Shaping a minibinder against HPr

HPr is a small bacterial phosphocarrier protein, best known for its part in sugar uptake. The site on it was mostly helical, comprising leucines, an isoleucine, a valine and an alanine, along with charged side chains and a loop serine.

Target sequence: MKTQRLILQCEGGLHLRVAAKAVREAQGRRATLHVDCEGCPRANACSILELLKLGAARGTPLELTADGPDEEEALRALTEVFTGGGGI

Starting minibinder, 71 residues: SSAVIKLIMALIKLGVKILKEIGSDDEAAIEKVAKAAINILKKHVPIDKDTEEIFKNDLRNKISEELKKNQ

Backbone model:
Amino acid sequence: MKTQRLILQCEGGLHLRVAAKAVREAQGRRATLHVDCEGCPRANACSILELLKLGAARGTPLELTADGPDEEEALRALTEVFTGGGGI
Amino acid sequence: SSAVIKLIMALIKLGVKILKEIGSDDEAAIEKVAKAAINILKKHVPIDKDTEEIFKNDLRNKISEELKKNQ
Repeated sequence: MKTQRLILQCEGGLHLRVAAKAVREAQGRRATLHVDCEGCPRANACSILELLKLGAARGTPLELTADGPDEEEALRALTEVFTGGGGI
Repeated sequence: SSAVIKLIMALIKLGVKILKEIGSDDEAAIEKVAKAAINILKKHVPIDKDTEEIFKNDLRNKISEELKKNQ
């Protein structure tokens, strides 16, 4: 199990396109992936609805948790979605 | 929260209510409700086909969960 803290950098926050891209990355992985933010229920990264319910704005600290055989690659891919402008 | 989240939650609640009223929880009925909800969502939010499938699958799962939670 690995964790990664990051600051959400996507313009417009964790909106529809960002959430969909995160789900696509998570569904391609063997590891389970979760996203946490303060004051929110923990989101399964395979659920677009749970991600959208986080309602995270740009600048929100997120904590990613990956647990599985490919957890390091899964964390890197999901981190890139939230920090690499992955939905603009 | 955003208008998209509110629309999604309303569509889930409506779908669960309809299924309870007709007394159905089979997979075909849940799929029809999820598909109907997606068609309504598409009128308000531009989504591509892959994103639409992600939504449909997630809606189907959430409807099934809510039906089990409420019996």

The binder met the site with helices 1 and 3. Each mutant was built on the incumbent, the best design so far, and compared with it. All structures and binding effects were computed, and none was measured.

The first mutant was I8H/K62Y. Binder I8 had rested on target L49, and binder K62 had formed a salt bridge with target E50. Predicted affinity fell. No reliable pose emerged, but a more polar group beside leucine and the loss of a positive charge were both plausible costs.

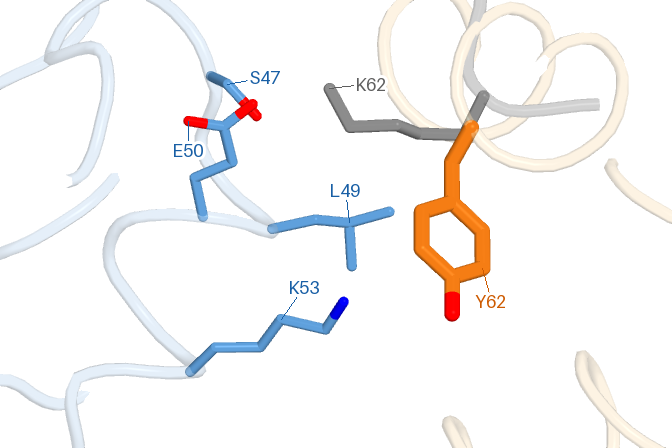
Binder K62Y near target S47, L49, E50 and K53, with the old side chain gray, the new one orange and target residues blue. Each close-up shows one of several predicted models, with close polar atoms joined by dashes; the text goes by what most predictions agree on, which may be fewer bonds.

Next came T51W/I54Q. Binder T51 had touched target A20, while binder I54 lay against target V23, R24 and I48. This mutant was predicted to bind far more weakly and could not be placed with confidence. Tryptophan may have been too bulky, or glutamine too polar for the hydrophobic patch.

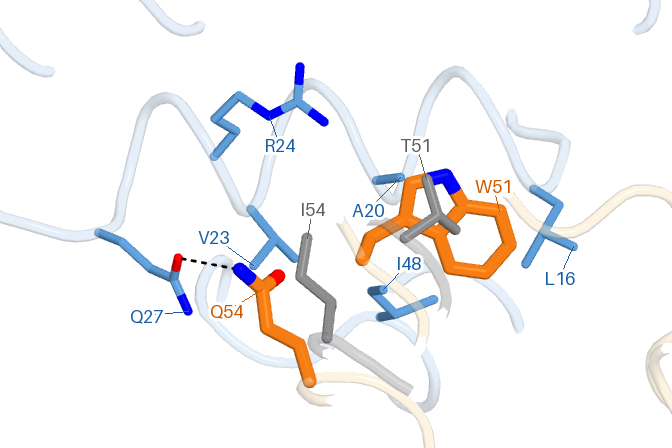
Binder T51W/I54Q with target L16, A20, V23, R24 and I48.

I54F/K62R changed the same isoleucine and the lysine paired with target E50. It came out behind in the prediction. Binder F54 kept the old contacts and reached target Q27, but binder R62 lost the bridge and approached target K53. Repulsion between those like charges may have contributed.

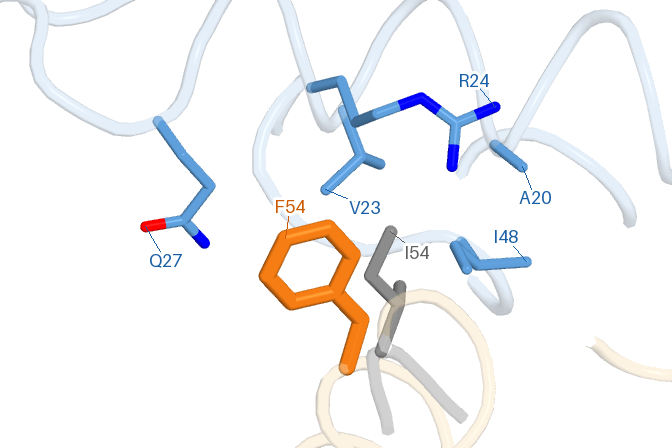
Binder I54F with target V23, R24, Q27 and I48.

L59M/K62F replaced a leucine that grazed target L49 and, again, the bridging lysine. The pair was predicted to weaken binding. Binder M59 made no lasting contact, and binder F62 leaned on target L49, which perhaps did not repay the lost charge pair.

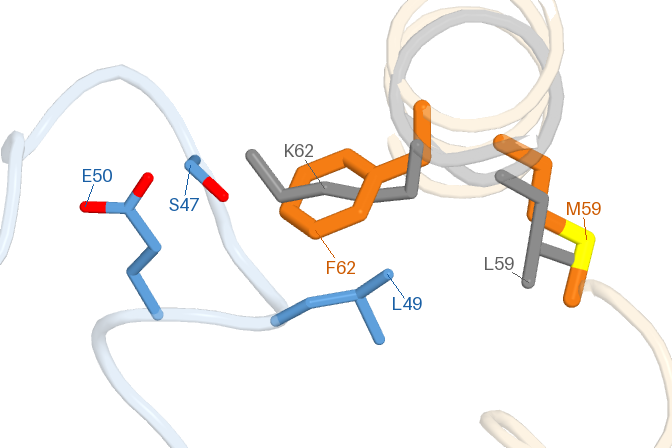
Binder L59M/K62F with target S47, L49 and E50.

In I5V/D58L, binder I5 had covered target L52 and K53. Binder D58 had hydrogen-bonded to target S47 and the backbone of target I48 and L49. Predicted affinity fell steeply, leaving no trustworthy pose. Aspartate is well suited to accepting bonds from exposed backbone NH groups, which a leucine side chain cannot do.

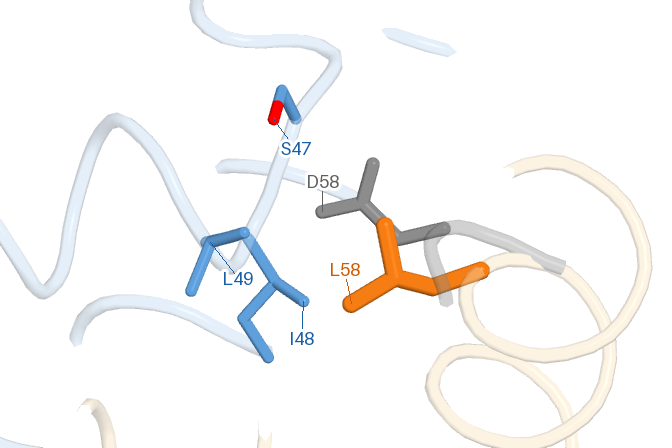
Binder D58L with target S47, I48 and L49.

I12N/D58L paired that aspartate swap with one at binder I12, which had only brushed target L49. The mutant came out far behind in the prediction, also without a dependable pose. The shared loss of binder D58 was the likeliest cause, though it was never tested alone.

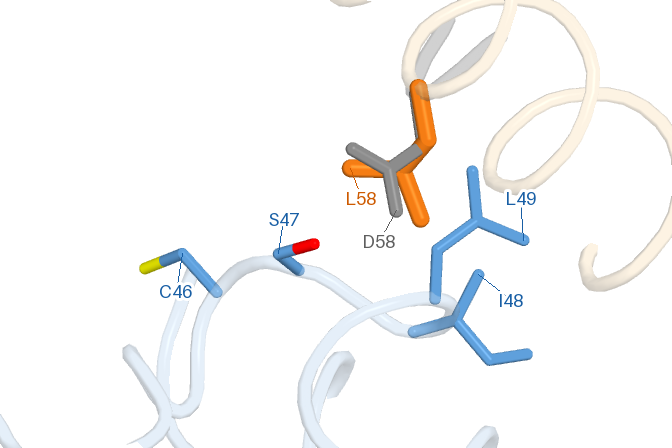
Binder D58L, overlaid on the earlier design's pose, with target C46, S47, I48 and L49.

I8L/F55L altered binder I8, on target L49, and binder F55, which had spanned target L16, I48, L49 and L52. Predicted affinity rose, and this became the incumbent. Binder L8 held target L49, now joined by binder L59, while binder L55 touched only target I48. Binder K62 lost its bridge and lay near target K53. The contacts did not explain the gain, though the leucines may have let the helices seat more comfortably.

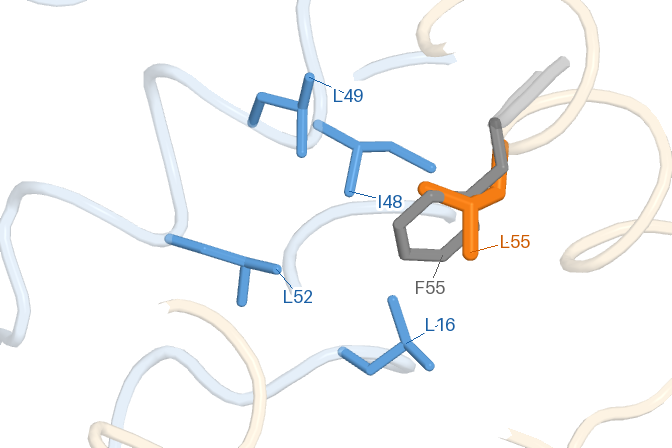
Binder F55L with target L16, I48, L49 and L52.

L8I/L55Y revisited those leucines, which lay on target L49 and I48 respectively. It was predicted to bind much more weakly, and its placement was uncertain. Since this amounted to the starting design with tyrosine for binder F55, the added hydroxyl was implicated, probably because it was ill suited to hydrophobic surroundings.

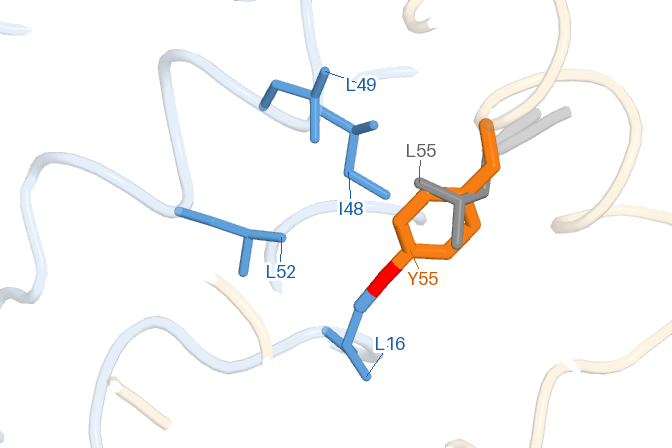
Binder L55Y with target L16, I48, L49 and L52.

In S1T/L8V/I54V, binder S1 had touched target H15, binder L8 target L49, and binder I54 target V23 and I48. Predicted affinity fell sharply. No convincing pose was found, but the shorter valines may have left gaps against the target.

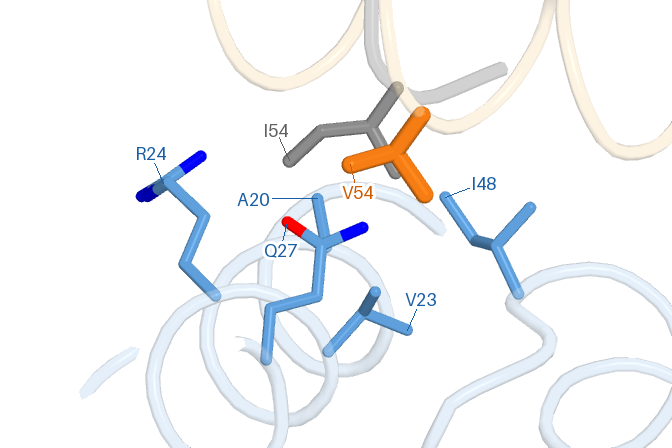
Binder I54V with target A20, V23, R24 and I48.

V4I/I5R/L59I changed binder V4, which skimmed target L52, binder I5, on target L52 and K53, and binder L59, on target L49. These swaps were predicted to weaken binding. Binder I4 had no stable contact, I59 scarcely reached its partner, and R5 kept only target L52, perhaps repelled by target K53. Binder D58 also lost its backbone bond to target L49.

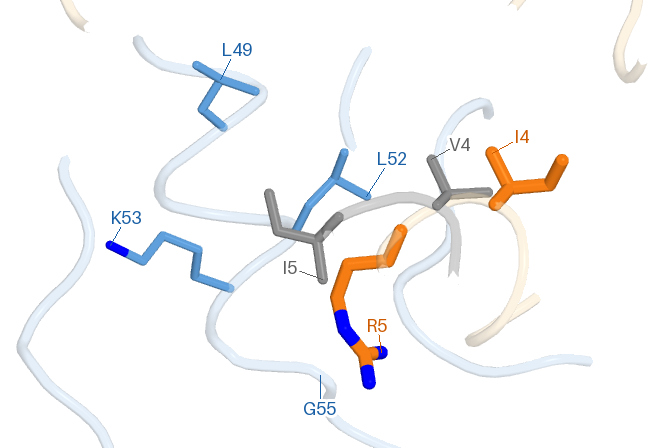
Binder V4I/I5R with target L49, L52 and K53.

I47L/D50Y involved binder I47, a loop residue against target L16, and binder D50, at the fringe of target R24. The mutant came out behind in the prediction. Binder L47 kept its contact, and binder Y50 lay along target R24 and hydrogen-bonded to target Q27. Removing a negative charge near arginine, or binder L59 slipping off target L49, may have outweighed these additions.

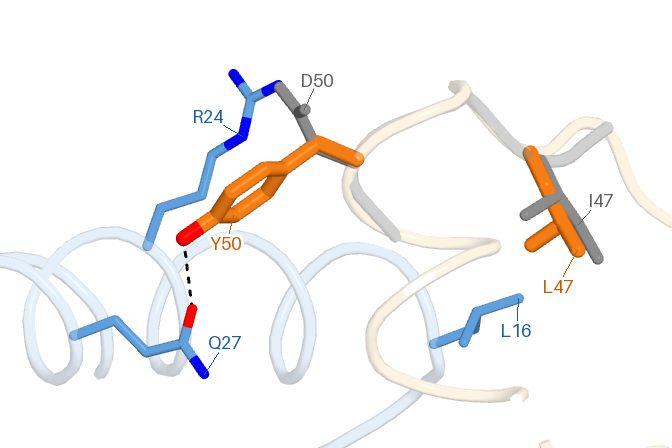
Binder I47L/D50Y with target L16, R24 and Q27, the old binder overlaid on the new pose.

With T51L/K62F, the threonine had sat on target L16 and A20, and the lysine on target L49, near target K53. Predicted affinity fell a long way. Both new side chains kept the hydrophobic contacts, but binder I47 left target L16. As with tryptophan earlier, a larger residue at binder position 51 may have crowded the interface.

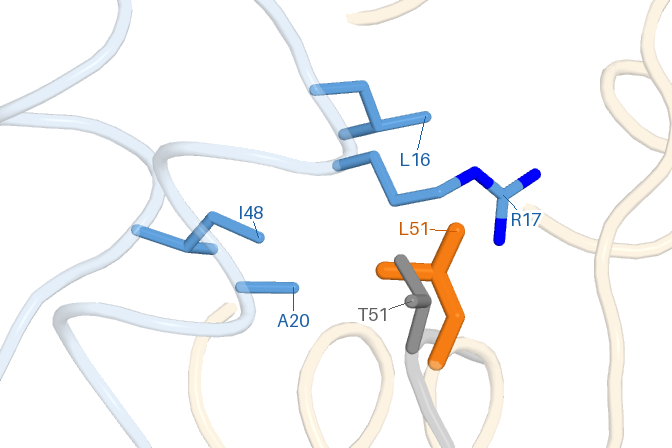
Binder T51L with target L16, R17, A20 and I48.

L8E/M9K/K62R replaced binder L8 and K62, both on target L49, and binder M9, on target K53. It was predicted to bind more weakly. Binder E8 bridged to target K53, and binder R62 bonded to target S47 and E50. However, binder K9 made no steady contact, and binder L55 and L59 lost theirs. The new polar bonds apparently could not replace hydrophobic packing.

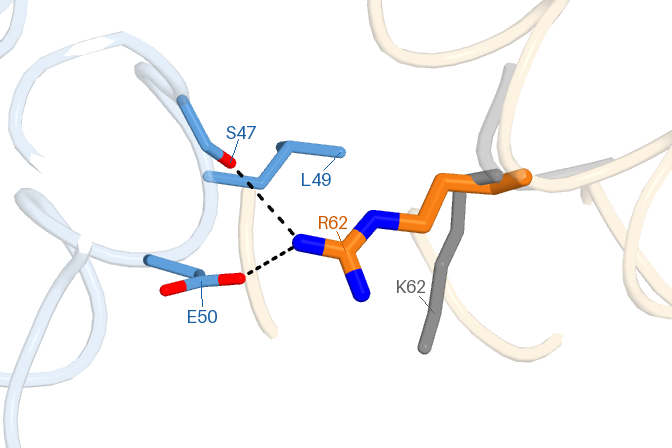
Binder K62R with target S47, L49 and E50.

In L8I/A29S/D50E, binder L8 had touched target L49, binder A29 had no regular partner, and binder D50 had just reached target R24. Predicted affinity was about unchanged, so the incumbent stayed. Binder E50 formed a salt bridge with target R24, but binder I8 made only glancing contacts and binder L55 left target I48. Gain and loss may have cancelled.

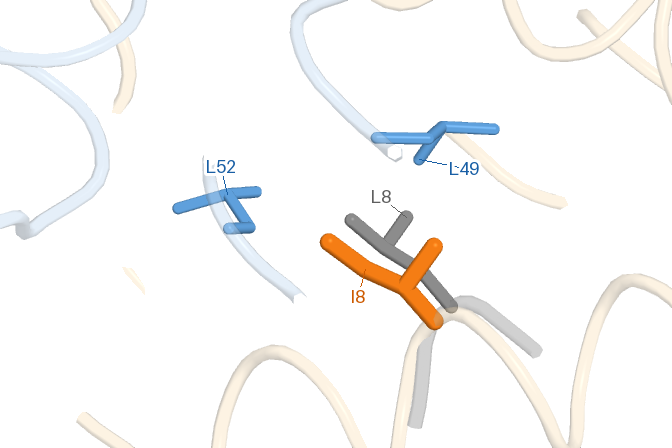
Binder L8I with target L49 and L52.

I12L/K32R/D50E changed that same aspartate, along with binder I12, at the edge of target L49, and binder K32, which had no steady target contact. Predicted affinity rose greatly, and the mutant became the incumbent. Neither binder L12 nor R32 engaged the target, while binder E50 again bridged to target R24. Binder K62 moved away from target K53 to meet target S47 and E50. Glutamate's longer reach plausibly helped, this time with binder L8 intact, but no swap was isolated.

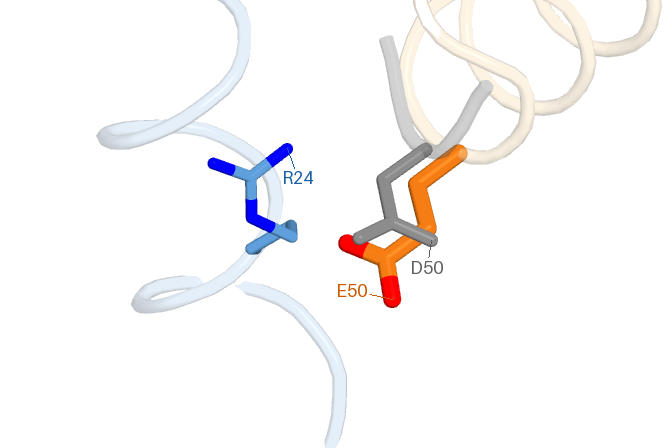
Binder D50E with target R24.

E31S/L59M replaced binder E31, in helix 2 with no lasting target contact, and binder L59, on target L49. The pair was predicted to strengthen binding and was carried forward. Binder S31 stayed out of contact and M59 only grazed target L49, while binder L55 gained target L16. Any benefit was probably indirect, particularly as L59M had also appeared in an unsuccessful mutant.

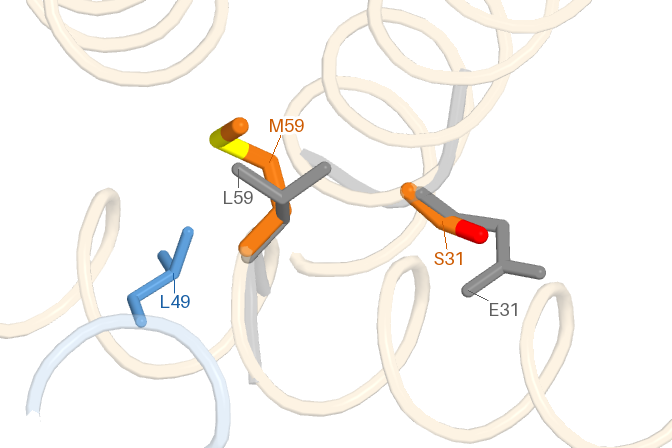
Binder E31S/L59M with target L49.

That mutant was the best overall. It carried I8L/I12L/E31S/K32R/D50E/F55L/L59M, had a confidently modelled interface, and came out far ahead of the start in the prediction.

Final sequence: SSAVIKLLMALLKLGVKILKEIGSDDEAAISRVAKAAINILKKHVPIDKETEEILKNDMRNKISEELKKNQ

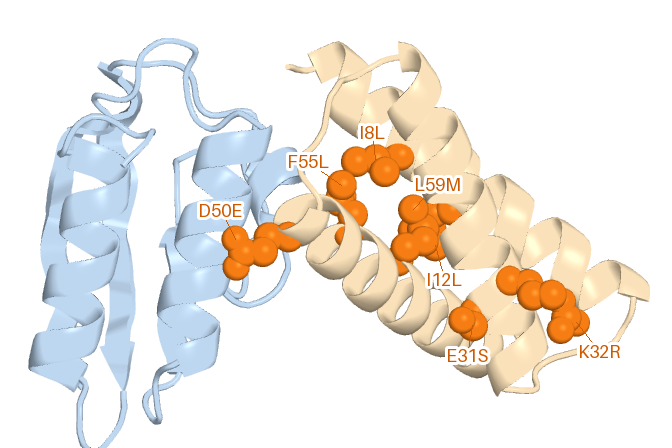
The final complex, with the target pale blue, the binder pale orange and side chains that differ from the start as orange spheres.

For this target, the predictions favored an aliphatic binder face: I5 on target L52 and K53, L8 on target L49, M9 on target K53, I54 on target A20, V23 and I48, and L55 on target L16 and I48. They favored the small binder T51 against target L16 and A20, binder D58 bonding to target S47 and the adjoining backbone, and binder K62 beside target E50. Glutamate at binder position 50, facing target R24, was promising, although its bridge was not among the final design's main contacts.

Because swaps came in groups, most warnings were inferences. The predictions disfavored removing binder D58, enlarging T51, replacing K62 with arginine or an aromatic residue, and putting polar or shorter side chains into the hydrophobic face. Additional contacts were no guarantee of tighter predicted binding.